# Side-chain requirements of a minibinder for a Nostocales PIN domain

The target is a PIN domain-containing protein from Nostocales: MTDDQVALIGAIRQEILSGIRNFEQFTRLRDYLRAFPDLELMSEDYELAAEFFNICRSKGIQGSNTDFLICAVAHRRSYSILSTDNDFQNFLVHIPIILLPVEG

The starting design is an 81-residue minibinder: MTEEEKKERRKRLKKIAKEYKKKIEKYKKKGKENSQAVKLMALIVELIEIKLGQGEFLFIKARPSEEMKEVQRVFEEIIKQ

Predicted starting complex, target first:
């Protein structure tokens, strides 16, 4: 069994925790998330994210800036994306990301 | 997303949580409770239980498969055209 390296970016951490009103639930989830580091973002990540946004938009595929930042970060580092969001299936058709099933 | 799609998504998430709980127990019996796999599965279970069909579970692995490297190479060739 290989050790998988799991990482986040700050925007993912923020999005996961946003909207949790129960403080005990917030703290519990925050502590679980602390097991995983945040990747450092570079200008090239943002630039590629903008390119991905433009590519998908030209094909009628909508996504948030955060969605495409995640795609760019993963692509530039040769990482895969583990997500329950079906929007990434639509992105996969047009930009070079790898999606993994939630169960590994 | 329609109400039917939301309901189906919640059903799939609950099934995933149940399967991950089983896998976590298997890893614990093998003395591997501190592995990244257990930590990730535990986080996913908590996300499902706390947010239940809300929010996105987005994680980035550090070491992709050889198949993913080929996908990246092909994409780079296409976008250069």
């Amino acid at each position: 069994m290989t050790d998988d390296q799991v990482a986040l970016i700050g925007a993912i951490r923020q999005e996961i925790l946003s909207g949790i009103r129960n403080f005990e639930q917030f703290t519990r989830l925050r502590d679980y998330l602390r097991a995983f580091p945040d990747l450092e973002l570079m200008s090239e990540d943002y630039e590629l994210a903008a390119e991905f946004f433009n590519i998908c938009r030209s094909k009628g595929i909508q996504g948030s800036n955060t969605d495409f930042l995640i795609c760019a970060v993963a692509h530039r580092r040769s990482y895969s994306i583990l997500s329950t969001d079906n929007d990434f299936q639509n992105f996969l058709v047009h930009i070079p990301i790898i999606l993994l099933p939630v169960e590994g | 997303m329609t109400e039917e799609e939301k309901k189906e998504r919640r059903k799939r998430l609950k099934k995933i949580a149940k399967e991950y709980k089983k896998k976590i127990e298997k890893y614990k019996k093998k003395g591997k409770e501190n592995s990244q796999a257990v930590k990730l599965m535990a986080l996913i279970v908590e996300l499902i239980e706390i947010k239940l069909g809300q929010g996105e579970f987005l994680f980035i692995k550090a070491r992709p498969s050889e198949e993913m490297k080929e996908v990246q190479r092909v994409f780079e060739e296409i976008i250069k055209q």

The binder initially meets the target through two elements. Its second helix lies against a largely nonpolar helical surface formed by target L29, Y32, L33 and F36. Its strand, positions 57 to 62, makes backbone hydrogen bonds with target A7, S80, L82 and S83. All structures and binding outcomes described here come from computational prediction, not from measurement.

Mutated positions always belong to the binder. Each variant is built from, and compared with, the current lead, which is at first the starting design.

## 1. Positions 59, 61 and 76

This variant combines F to Q at position 59, K to R at 61 and E to A at 76, and predicted affinity is lower. Binder F59 originally rests against target V6, L8 and L82, K61 meets target L100, and E76 has no stable partner. The variant cannot be placed reliably. Polar glutamine may suit the nonpolar patch poorly, but its effect is not isolated.

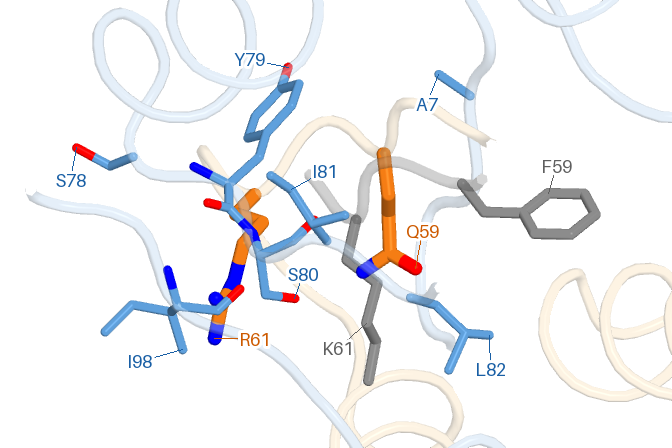
F to Q at 59 and K to R at 61, overlaid on the earlier pose near target A7, S80 and L82, with old side chains gray, new ones orange and target residues blue. Dashes in these pictures mark polar contacts in a single prediction; some don't hold up in repeat predictions, and the text doesn't count them.

## 2. Positions 9, 39 and 58

With R to N at position 9, K to D at 39 and L to M at 58, computed binding goes down. Binder R9 makes no lasting contact, whereas K39 lies against target A35 and F36, and L58 sits among target I12, I70, S83 and F88. No dependable binding geometry emerges, leaving the cause unresolved.

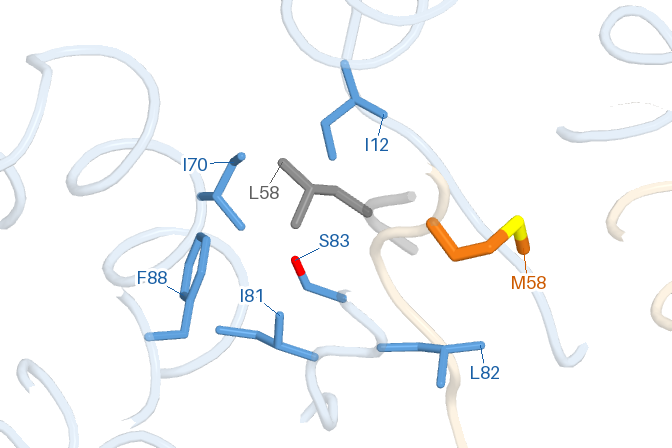
L to M at 58, with target I12, I70, S83 and F88.

## 3. Positions 42, 60 and 61

Mutating A to L at position 42, I to L at 60 and K to I at 61 is predicted to be highly beneficial. Binder L42 still meets target Y32. Binder L60 keeps the backbone bond to target A7 and the contact with Y79, though not A74. Binder I61 adds target L82 to its contact with L100, plausibly because an uncharged side chain suits these leucines. Credit cannot be divided here, and all three mutations enter the current lead.

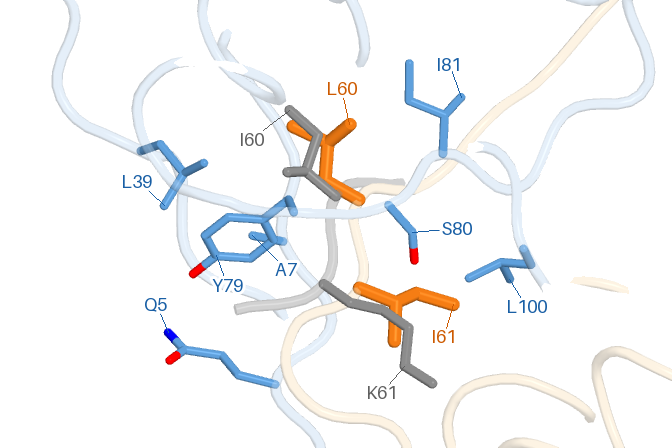
I to L at 60 and K to I at 61, with target A7, Y79, S80 and L100.

## 4. Positions 50, 57 and 62

The combination of I to Y at position 50, F to Y at 57 and A to V at 62 is expected to reduce affinity. Binder Y50 gives up target I20 and L29 and gains a hydrogen bond to R28. Binder Y57 loses the backbone bonds to target S83 and T84, while position 62 switches backbone partner from target Q5 to S80. Rearranged strand pairing may contribute to the loss.

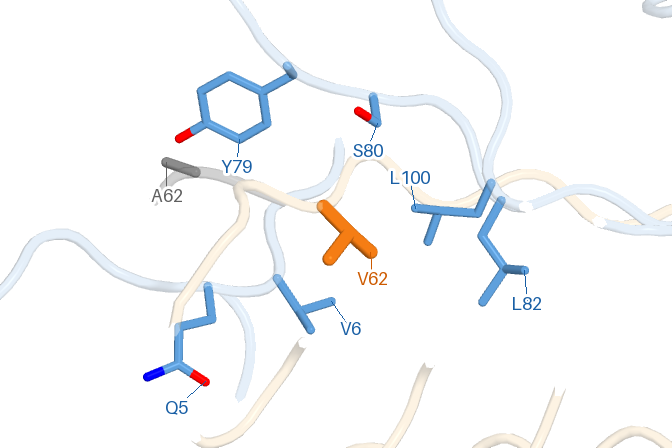
A to V at 62, with the old binder overlaid on the new pose near target Q5, Y79 and S80.

## 5. Position 59

With F to L at position 59 alone, the modelled interaction gets weaker. The backbone bond to target L82 survives, but the side chain moves from target L8 to V6, and binder F75 loses target S83 and T84. Leucine preserves nonpolar character, so the ring's size or shape probably matters.

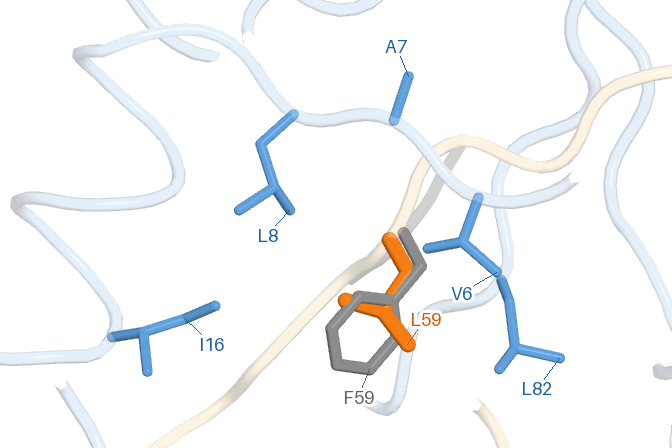
F to L at 59, with target V6, L8 and L82.

## 6. Position 59

The mutation F to M at position 59 is predicted to be deleterious. Methionine leaves target L8, loses the backbone bond to L82 and settles against I70, S83 and F88, the pocket that binder L58 fills in the current lead. A flexible side chain may hold the strand in place less well than phenylalanine.

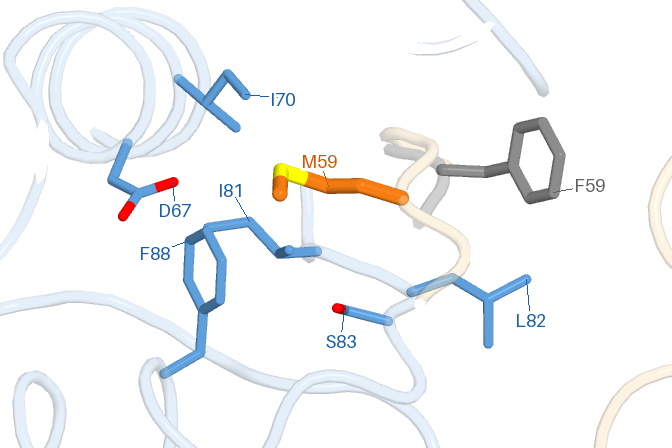
F to M at 59, with the old binder overlaid on the new pose near target I70, S83 and F88.

## 7. Position 60

For L to V at position 60, predicted affinity is lower. Leucine touches target Y79 and bonds through its backbone to A7, whereas valine meets target L8 and L82 and bonds to L82. The strand appears to change register, meaning that its residues line up with different partners. Valine's shorter, β-branched side chain may fit the original location poorly.

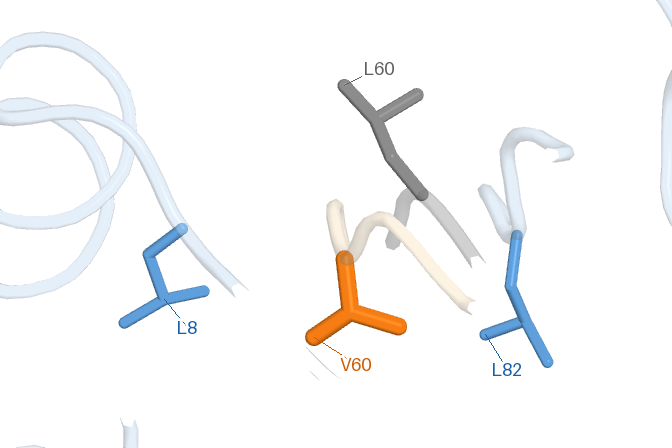
L to V at 60, with the old binder overlaid on the new pose near target L8 and L82.

## 8. Positions 59, 60 and 62

Computed binding goes down with F to Y at position 59, L to E at 60 and A to M at 62. The pose shifts: binder Y59 moves from target L8 to I16 and T84, and M62 takes over the backbone bond to target A7. Binder E60 lands among target I70, S83 and F88, close to acidic E15, D67 and D85. Charge repulsion is a plausible cost, although the mutations are not separated.

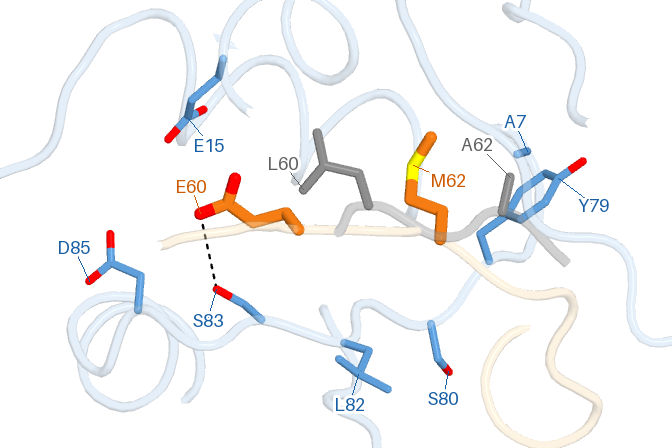
L to E at 60 and A to M at 62, with the old binder overlaid on the new pose near target A7, E15, Y79 and D85.

## 9. Position 60

Restoring the starting residue, L to I at position 60, is expected to reduce affinity sharply. Like valine, isoleucine trades target A7 and Y79 for L82. Since it matches leucine in size, branching next to the backbone is the likelier liability. Isoleucine does pair with target A7 in the starting design, so its placement depends on context. This reversal suggests that L60 contributes substantially to the gain in variant 3.

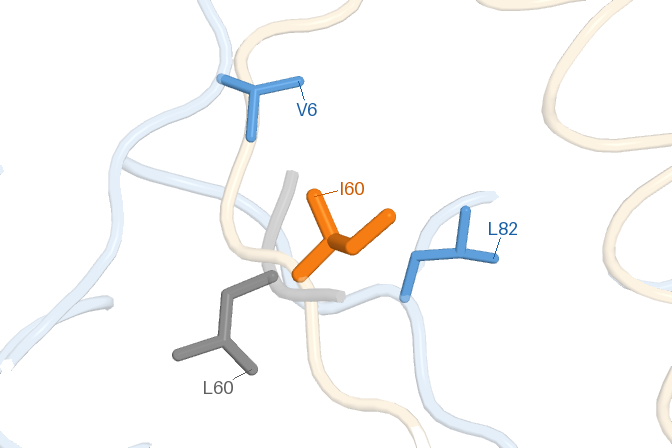
L to I at 60, with target V6 and L82.

## 10. Positions 46, 58 and 63

Introducing E to H at position 46, L to M at 58 and R to Y at 63 is predicted to be deleterious. Binder H46 stays against target Y32 but loses the salt bridge to R28. Binder M58 no longer meets target F88, and Y63 forfeits a salt bridge to target D3, only grazing Q5. Any of these losses could matter.

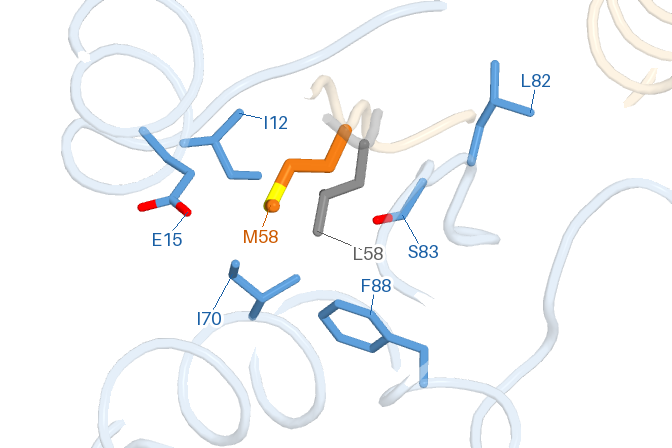
L to M at 58, with target I12, I70, S83 and F88.

## 11. Positions 43, 51 and 62

The modelled interaction gets much weaker with L to F at position 43, K to R at 51 and A to V at 62. Binder F43 keeps target L33 and exchanges F36 for I16, L29 and Y32. Binder R51 preserves the hydrogen bond to the target I16 backbone. Binder V62 loses the backbone bond to target Q5 and only brushes Y79. These changes do not readily explain so large a decline.

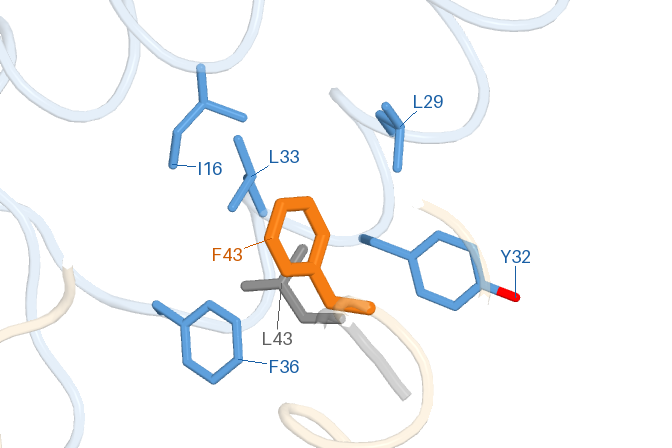
L to F at 43, with target I16, L29, Y32, L33 and F36.

## 12. Position 58

The single mutation L to T at position 58 is expected to enhance affinity greatly. Threonine gives up target I12 but remains against I70, S83 and F88, and adds a hydrogen bond to S83. The pocket mixes nonpolar walls with a serine, so a compact residue offering both a methyl and a hydroxyl probably matches it better than leucine or methionine. Binder T58 joins the current lead.

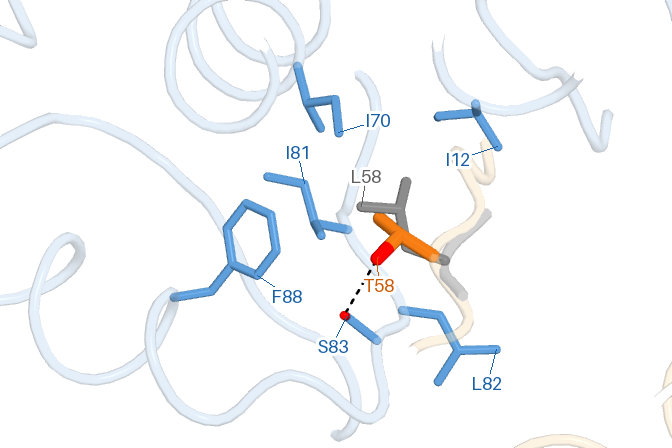
L to T at 58, with target I12, I70, S83 and F88.

## 13. Positions 36, 56 and 62

With Q to L at position 36, E to V at 56 and A to V at 62, predicted affinity is far lower. Binder L36 leaves target D4 and F36 for Q5, V56 loses a hydrogen bond to target T84, and V62 loses a backbone bond to target D4. Binder T58 also parts from target F88. Weakened anchoring at both ends of the strand may be responsible.

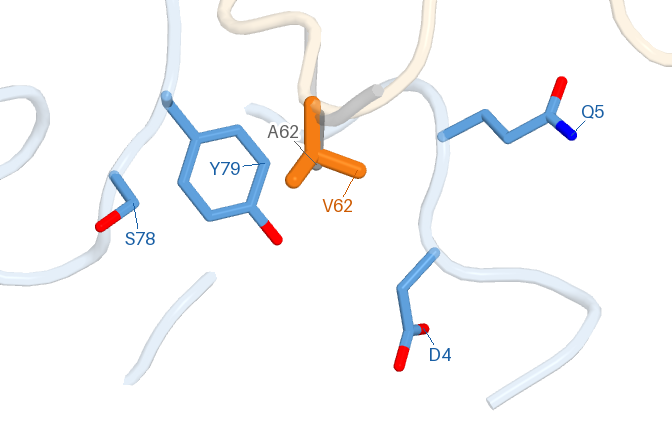
A to V at 62, with target D4, Q5 and Y79.

## 14. Positions 39, 63 and 76

Together, K to N at position 39, R to N at 63 and E to S at 76 are predicted to be neutral. Binder N39 keeps target F36 and adds A35. Binder N63 surrenders arginine's bonds to target M1, D3 and D4. Binder S76 hydrogen-bonds to the backbone of target E103, where glutamate only skimmed P101. Gains and losses may cancel, and the current lead stands.

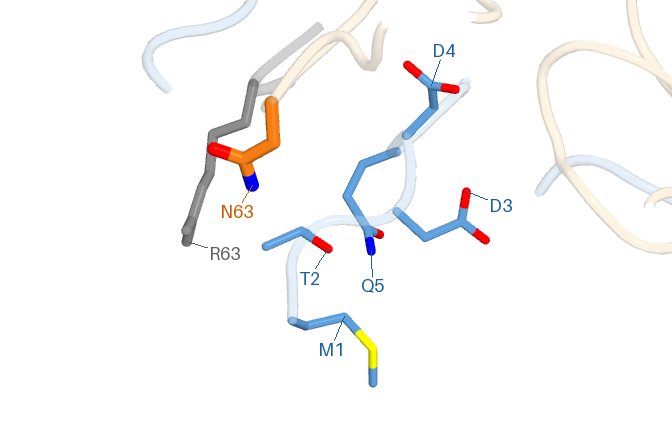
R to N at 63, with target M1, D3 and D4.

## 15. Positions 62, 63 and 76

Combining A to K at position 62, R to N at 63 and E to S at 76 makes computed binding go up. Binder N63 and S76 behave much as in variant 14. Binder K62 loses the backbone bond to target D4, but lies along Q5 and Y79 and hydrogen-bonds to the R77 backbone. Its long, amine-tipped chain is a plausible source of the gain, although this variant also differs from variant 14 in retaining binder K39. All three mutations are carried forward.

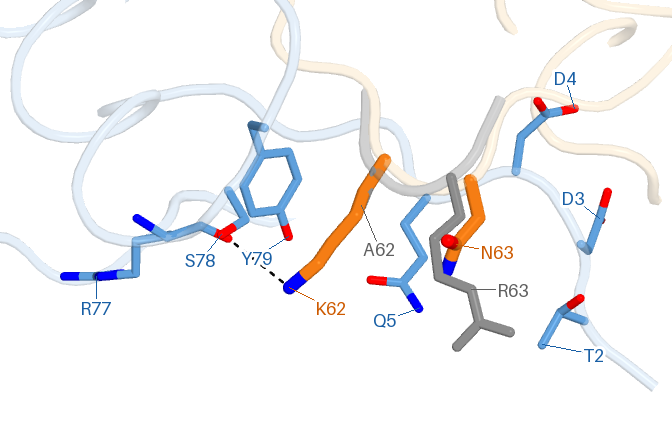
A to K at 62 and R to N at 63, with target D3, Q5, R77 and Y79.

## 16. Positions 15, 50 and 52

The modelled interaction gets weaker with K to E at position 15, I to A at 50 and L to G at 52. Binder positions 15 and 52 have no persistent target contact before or after. Binder I50 nestles against target I20, Q25 and L29, whereas alanine scarcely reaches I20 and Q25. Lost nonpolar contact is the simplest inference, though the other mutations could affect the binder's fold.

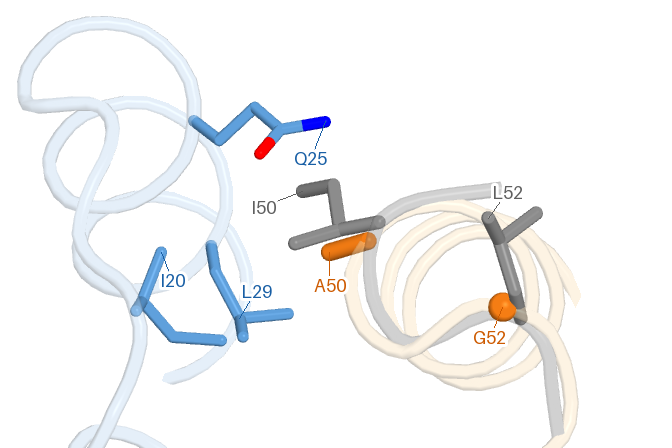
I to A at 50 and L to G at 52, with target I20, Q25 and L29.

## 17. Position 72

With Q to I at position 72, predicted affinity is essentially unchanged. A hydrogen bond to the target P101 backbone gives way to nonpolar contact with L82 and L100. The two apparently contribute about equally, and the current lead keeps glutamine.

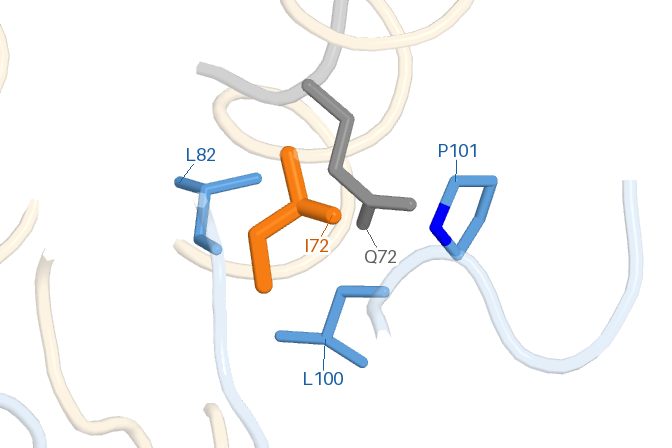
Q to I at 72, with target L82, L100 and P101.

## The final design and what the target favors

The best design overall is variant 15, which carries L42, T58, L60, I61, K62, N63 and S76. Its interface is modelled with confidence, and its predicted affinity is far higher than that of the starting design.

Its sequence is: MTEEEKKERRKRLKKIAKEYKKKIEKYKKKGKENSQAVKLMLLIVELIEIKLGQGEFTFLIKNPSEEMKEVQRVFSEIIKQ

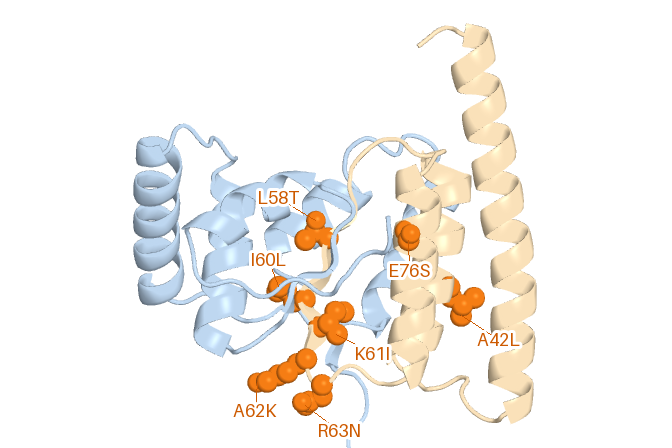
The whole final complex, with the target pale blue, the binder pale orange and side chains that differ from the start as orange spheres.

The predictions favor a binder strand held in register against target A7 and S80 to T84. The firmest preferences come from single mutations: a small hydroxyl-bearing threonine at binder position 58 beside target S83, phenylalanine at 59 against target L8 and I16, and leucine at 60 against target Y79. They disfavor leucine or methionine at 59 and β-branched residues at 60.

Combined mutations support the remaining preferences more tentatively. These are a nonpolar residue at binder position 61 for target L82 and L100, and a long hydrogen-bond donor at 62. On the second helix, the predictions favor aliphatic residues at 42, 43 and 50 against the target's helical surface, with glutamate at 46 opposite target R28. Binder position 72 accepts either glutamine or isoleucine.

Valine at binder position 62 appears only in variants with lower predicted affinity, though never alone. It is best avoided, as are an acidic residue at 60 and side chains that draw the strand away from its backbone partners.